Researcher: What is the starting design, and how does it sit on its target?

Modeller: It is an 87-residue minibinder against a bacterial RelE/ParE family toxin from a type II toxin-antitoxin system.

Researcher: The target sequence is MTPRYRVEFTRSARKEFERLPAKFRSKVIEALTLLSVNPYSELLQIKKLRGEEHLFRVRLRDHRVVYEIRDKTLVVTVIKIGHRREVYRR

The starting binder is MSKEERLSKYLKLRYEAIENVLERAKQAKNLSPDDRRFTLGFIQGFLRGAIKKLKKMKQTPQVKKVLKKAKEVNAEVDAIAARLAGQ

In silico complex, binder last:
């Protein structure tokens, strides 16, 4: 049985999420909900961020979602949602 | 992995996700009013999006199973949201 993760948002990520066009918001909702079942799923375009042990990103066409995984508490915390070009620069 | 295997794995993952969001919705009463509203809206968005996508797919037995579950959970989550909105 795969562990279940709770998805949380930082205050800033929640604002970024709420500003997304409806089309992209739907893609983000789906991806995060699937991550809550398996945050390491090979079915999603996930990469671990270099130099950050608990940080990951999932790619959704021209957007990225950056999140932290805390396996001990079973929490995925969304930190940043943005256009791939902006997230890449940062 | 074949296209059919990848699709089957996605459908299994979506089925588990649908089960998980129902359990989250049942616990929404324990959240602050603002977090409750956000969480239930997020869950409702997932379920409605999933139903829309599943209806457009070839209606294999696996797709039908996931679609039936999505519709059942969506109805239950909508009822939970309506009940908590009256508090």
């Amino acid at each position: 049985m795969t562990p279940r993760y709770r998805v949380e948002f930082t205050r800033s990520a929640r604002k970024e999420f709420e500003r997304l066009p409806a089309k992209f918001r739907s893609k983000v909702i789906e991806a995060l909900t699937l991550l809550s079942v398996n945050p390491y799923s090979e079915l999603l375009q996930i990469k671990k961020l270099r130099g950050e042990e608990h940080l990951f990103r999932v790619r959704l066409r021209d957007h990225r979602v950056v999140y932290e995984i805390r396996d001990k508490t079973l929490v995925v915390t969304v930190i940043k949602i943005g256009h791939r070009r902006e997230v890449y620069r940062r | 992995m074949s296209k059919e295997e990848r699709l089957s794995k996605y459908l299994k993952l979506r089925y588990e996700a649908i089960e998980n969001v129902l359990e989250r919705a049942k616990q929404a009463k324990n959240l602050s009013p603002d977090d409750r509203r956000f969480t239930l809206g997020f869950i409702q968005g997932f379920l409605r999006g999933a139903i829309k996508k599943l209806k457009k797919m070839k209606q294999t037995p696996q797709v039908k199973k996931v679609l039936k579950k999505a519709k059942e959970v969506n109805a239950e989550v909508d009822a939970i949201a309506a009940r908590l909105a009256g508090q």

Modeller: Every structure and change in binding here comes from computation, with nothing measured. On the binder's first helix, L13 rests against target L34 and V37, while R6 and K9 lie along target L43. On the second, F38, F42 and F46 cover a patch including target F9, F17, I29 and L32. Salt bridges link the binder to target R14, E30 and E42.

Researcher: What does A17E do in the first helix?

Modeller: The candidate ranks far lower. The alanine only grazes target T33, L34 and V37, and with glutamate there is no reliable pose to interpret. A larger, charged group may fit poorly on this mostly nonpolar surface.

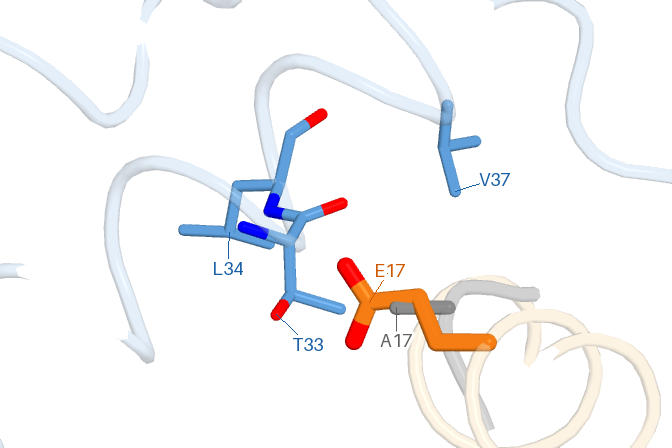
A17E beside target T33, L34 and V37, with the old side chain gray, the new one orange and target residues blue. In every panel, a dashed line is a polar contact in that particular model; a bond that most other predictions lack is treated as absent in the text.

Researcher: And R24Y, further along that helix?

Modeller: Predicted binding is essentially unchanged. Arginine brushes target V7, whereas tyrosine leans on target R6 and hydrogen-bonds to the backbone of target Y5 and R6. Binder E19 also gains a salt bridge to target R4. The extra contacts bring no clear benefit, so the baseline stays.

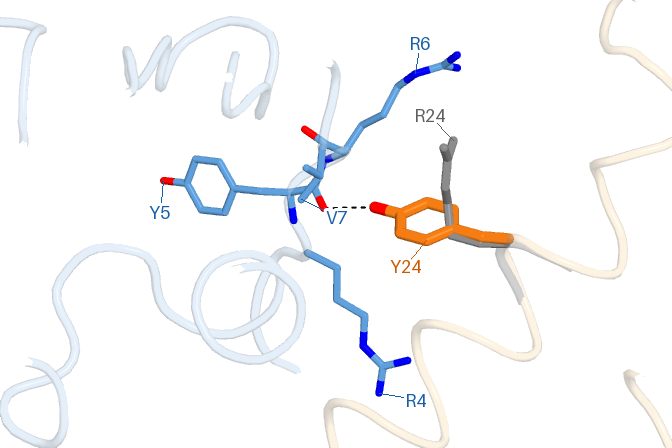
R24Y with target R4, Y5, R6 and V7.

Researcher: What if E16Q removes a charge?

Modeller: It ranks about level. Both side chains rest on target V37, a contact that presumably needs no charge.

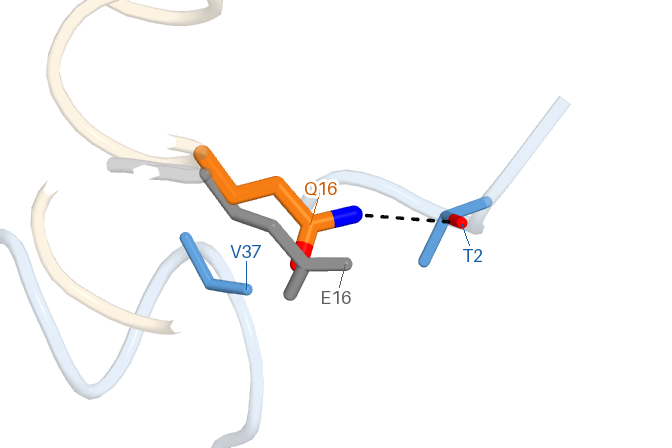
E16Q with target T2 and V37.

Researcher: How does L13I fare?

Modeller: Predicted affinity falls sharply. Isoleucine keeps leucine's contacts with target L34 and V37 and adds L43, while binder F46 loses its packing against target E30. That hardly explains so large a drop, though branching nearer the backbone may disturb the fit. Leucine stays.

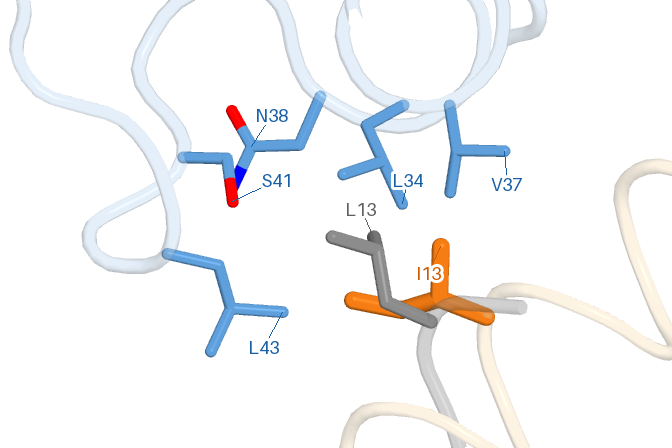
L13I among target L34, V37, N38, S41 and L43.

Researcher: What about G45E in the second helix?

Modeller: Predicted binding is stronger. Glycine scarcely reaches target I29, but glutamate lies against I29 and R25 and forms a salt bridge with that arginine. It probably fills unused space while meeting an opposite charge, and it suits a helix better than glycine. This becomes the baseline.

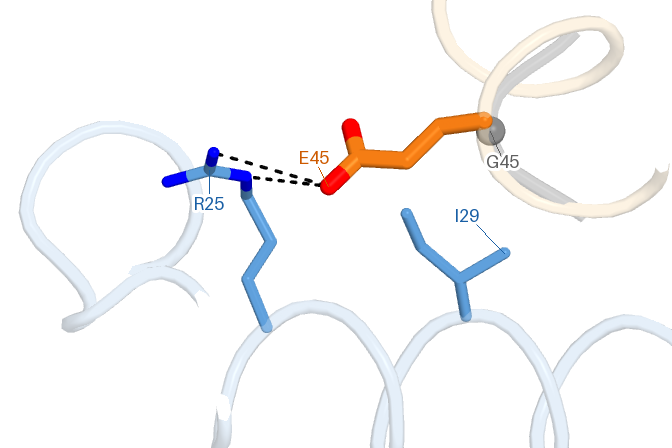
G45E with target R25 and I29.

Researcher: On that baseline, what does E16A do?

Modeller: Predicted affinity holds about steady. Alanine still meets target V37, suggesting that the rest of the glutamate adds little. The mutation is not kept.

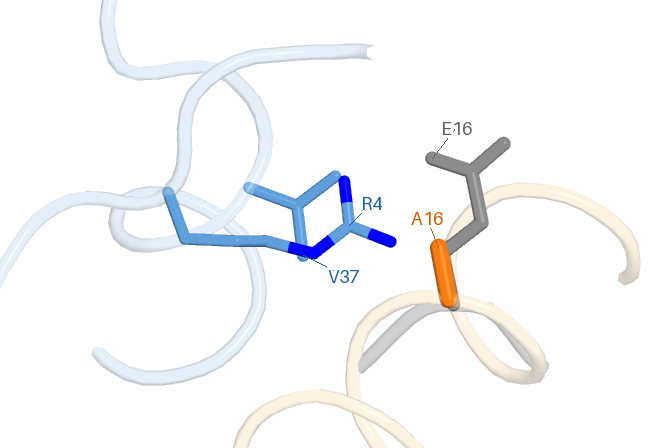
E16A with target R4 and V37.

Researcher: And F38L?

Modeller: Predicted binding is much weaker. Phenylalanine nestles against target F9, R14 and F17, while leucine only skims R14. Binder D35 loses its salt bridge to that arginine, and binder Y10 and A17 lose packing, although M1 gains contact with target E42. The ring seems to supply reach and a broad face that leucine lacks.

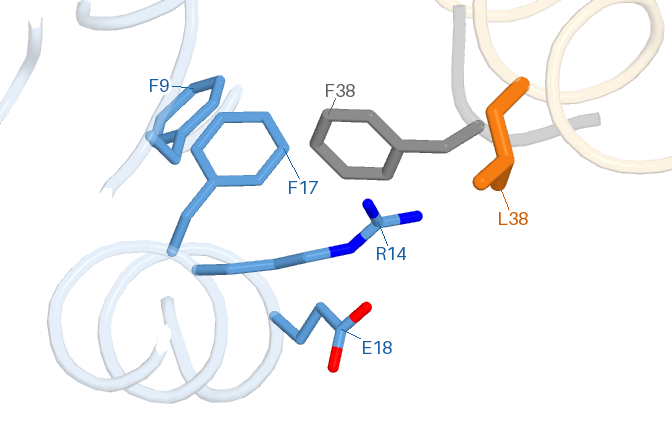
F38L with target F9, R14, F17 and E18.

Researcher: What happens to A17E with E45 present?

Modeller: It again ranks far lower. Alanine sits against target T33; glutamate adds contact with V37 and a hydrogen bond to the L34 backbone. Binder F38 picks up target E18, but binder R6 and K9 both leave target L43. Making room for glutamate may displace the first helix.

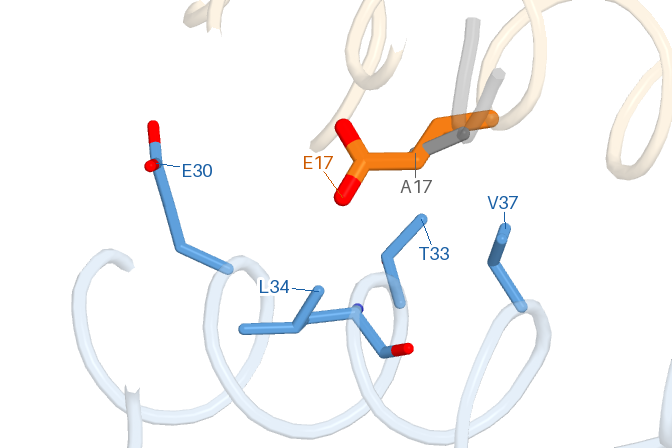
A17E with target E30, T33, L34 and V37.

Researcher: What does N20H change?

Modeller: Predicted affinity rises. Asparagine packs against and hydrogen-bonds to target R4. Histidine lies against target R4, S36 and V37, with hydrogen bonds to S36 and the Y5 backbone. A ring that combines packing with polar bonding seems to suit this spot, even though binder R6 loses its hydrogen bond to the target L43 backbone. H20 joins the baseline.

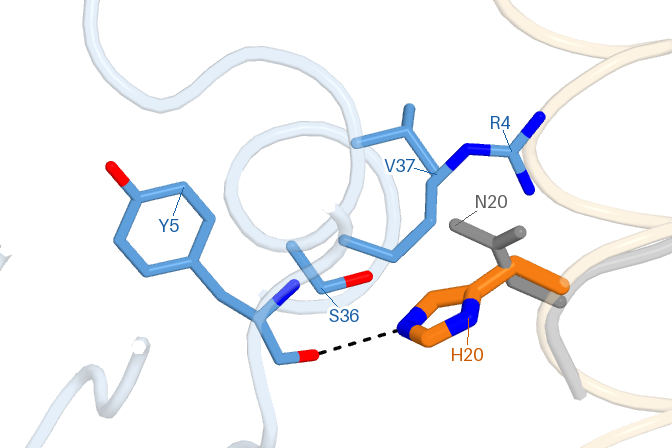
N20H with target R4, Y5, S36 and V37.

Researcher: How about Y10V?

Modeller: The ranking hardly moves. Valine contacts target L43 as tyrosine does, and binder R6 regains its hydrogen bond. The ring appears dispensable here, but the baseline keeps it.

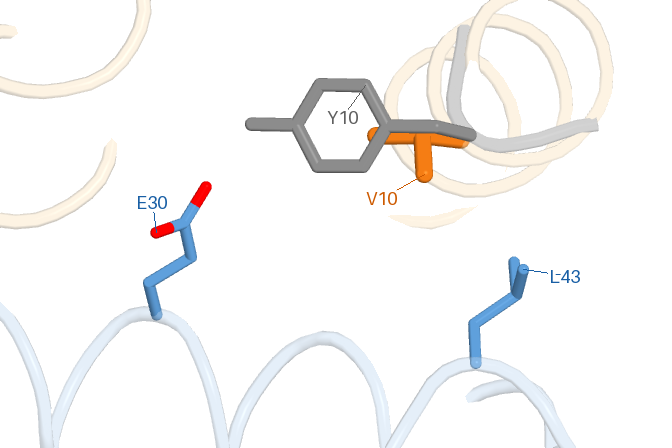
Y10V with target E30 and L43.

Researcher: And R14L on the binder?

Modeller: Predicted binding is improved. Arginine packs against target E30 and forms a salt bridge with it, while leucine just brushes target L34. Binder Y10 now lies against E30, and binder R6 recovers its hydrogen bond to the target L43 backbone. The gain may come from neighbours settling once arginine is gone, though the contacts leave that uncertain. L14 is carried forward.

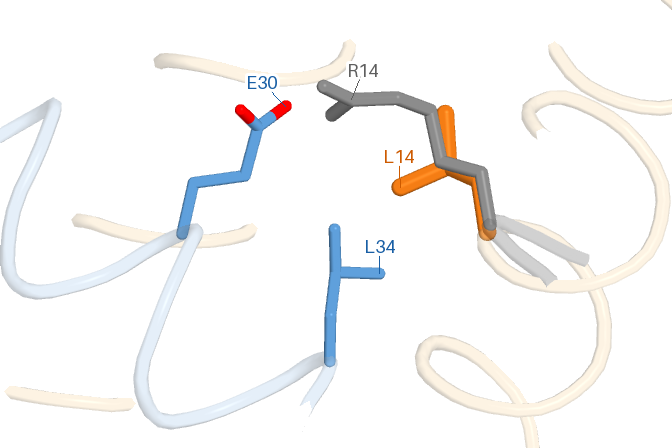
R14L with target E30 and L34.

Researcher: Does E16A behave differently on this baseline?

Modeller: No, it ranks much the same. Either residue makes only glancing contact with target R4 and V37. Binder E19 loses its salt bridge to R4 at no evident cost, and E16 stays.

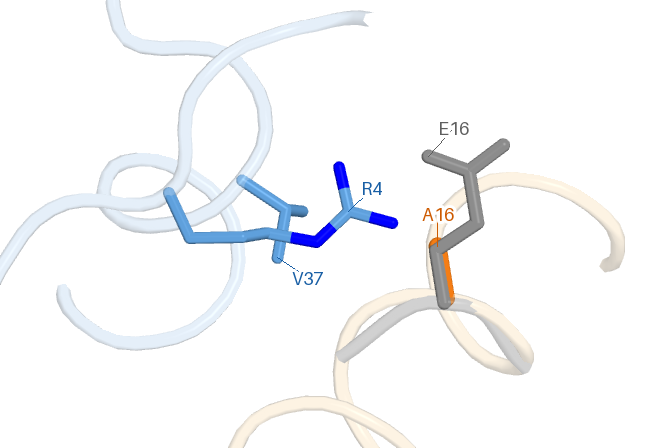
E16A with target R4 and V37.

Researcher: What does F46M do?

Modeller: Predicted binding is reduced. Phenylalanine spans target I29, E30 and T33, but methionine misses E30. Binder L13 trades target L43 for N38, and binder A17 settles against target T33 and V37. A flexible chain probably covers this helix face less well than a ring.

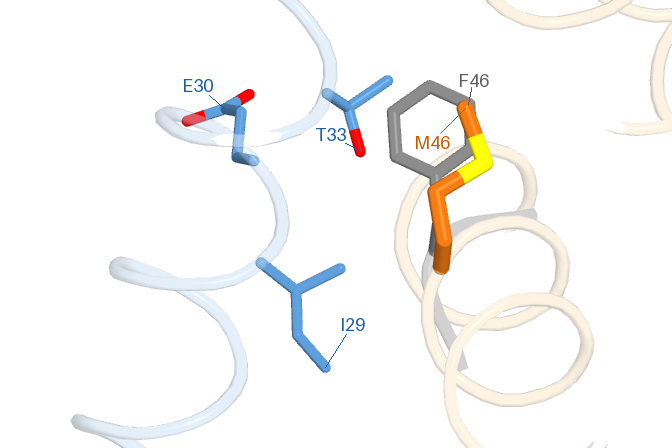
F46M with target I29, E30 and T33.

Researcher: And the polar substitution F46Q?

Modeller: That candidate also ranks below the baseline. Glutamine keeps target I29 and hydrogen-bonds to T33, but gives up the ring's packing on T33 and E30. Binder A17 and K53 gain packing, while F42 loses target I29 and L13 loses target L43. Both replacements point to the value of the ring, so F46 stays.

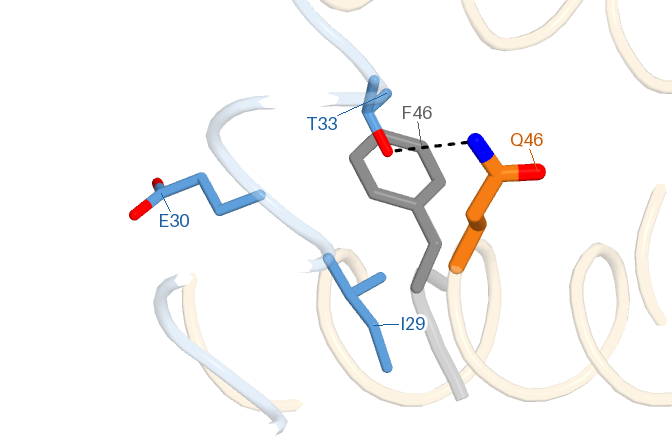
F46Q with target I29, E30 and T33.

Researcher: What about R24Q?

Modeller: Predicted binding is about the same. Binder R24 now lies against target R6, putting positive charges close together; glutamine only grazes target Y5, R6 and V7, and binder A17 gains contact with target T33. Any relief from repulsion may be offset by lost packing. The baseline stands.

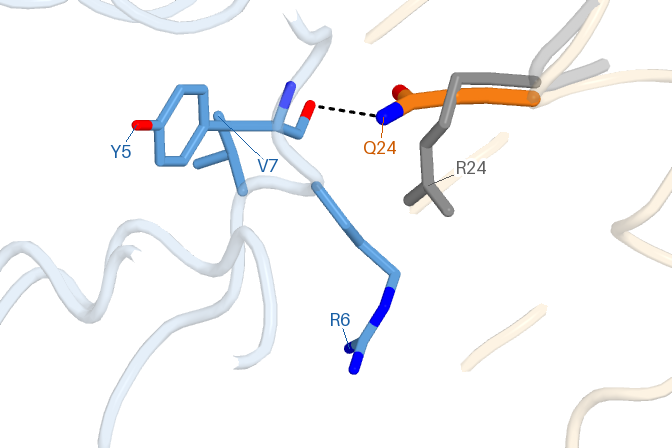
R24Q with target Y5, R6 and V7.

Researcher: And E16S?

Modeller: Predicted affinity shows no real change. Serine rests on target V37, which glutamate only brushes in this baseline. As with glutamine and alanine, the position seems tolerant, and the mutation is not adopted.

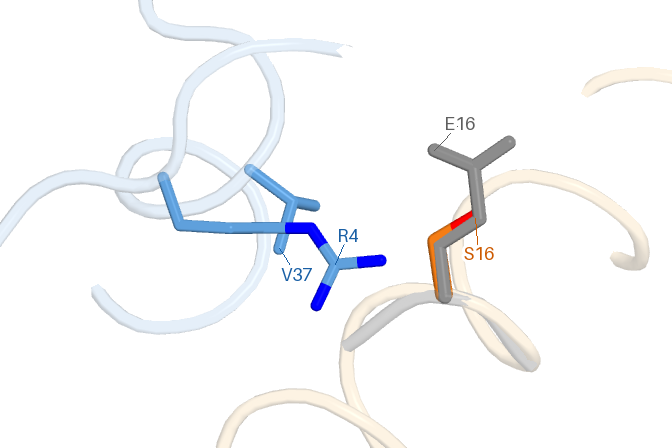
E16S with target R4 and V37.

Researcher: Which design comes out best?

Modeller: The one combining G45E, N20H and R14L, which ranks far above the start and has a confidently predicted interface.

Its sequence is MSKEERLSKYLKLLYEAIEHVLERAKQAKNLSPDDRRFTLGFIQEFLRGAIKKLKKMKQTPQVKKVLKKAKEVNAEVDAIAARLAGQ

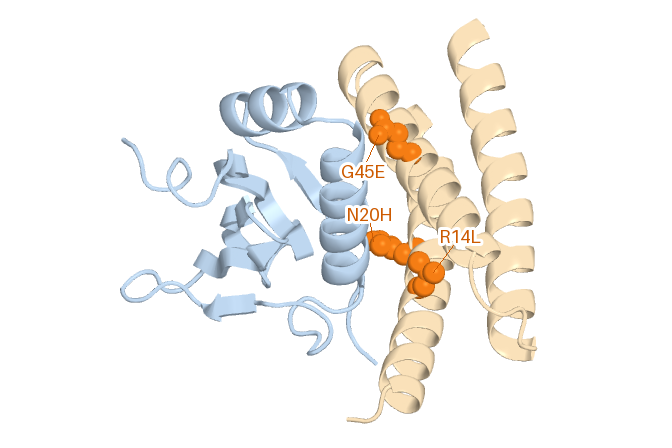
The whole final complex, with the target pale blue, the binder pale orange and side chains that differ from the start as orange spheres.

Researcher: What does this target want from a binder?

Modeller: The predictions favor aromatic rings at binder positions 38 and 46, the first against target F9, R14 and F17, the second across target I29, E30 and T33. F42 packs between them, though it is never varied. On the first helix, they favor leucine at 13 against target L34 and V37, with a small alanine at 17.

Around that core, they favor glutamate at 45 to pair with target R25, histidine at 20 to reach target S36 and the Y5 backbone, and leucine over arginine at 14, despite the lost salt bridge. Binder positions 10, 16 and 24 tolerate the substitutions tried. The changes to avoid are glutamate at 17, isoleucine at 13 and loss of the ring at 38 or 46.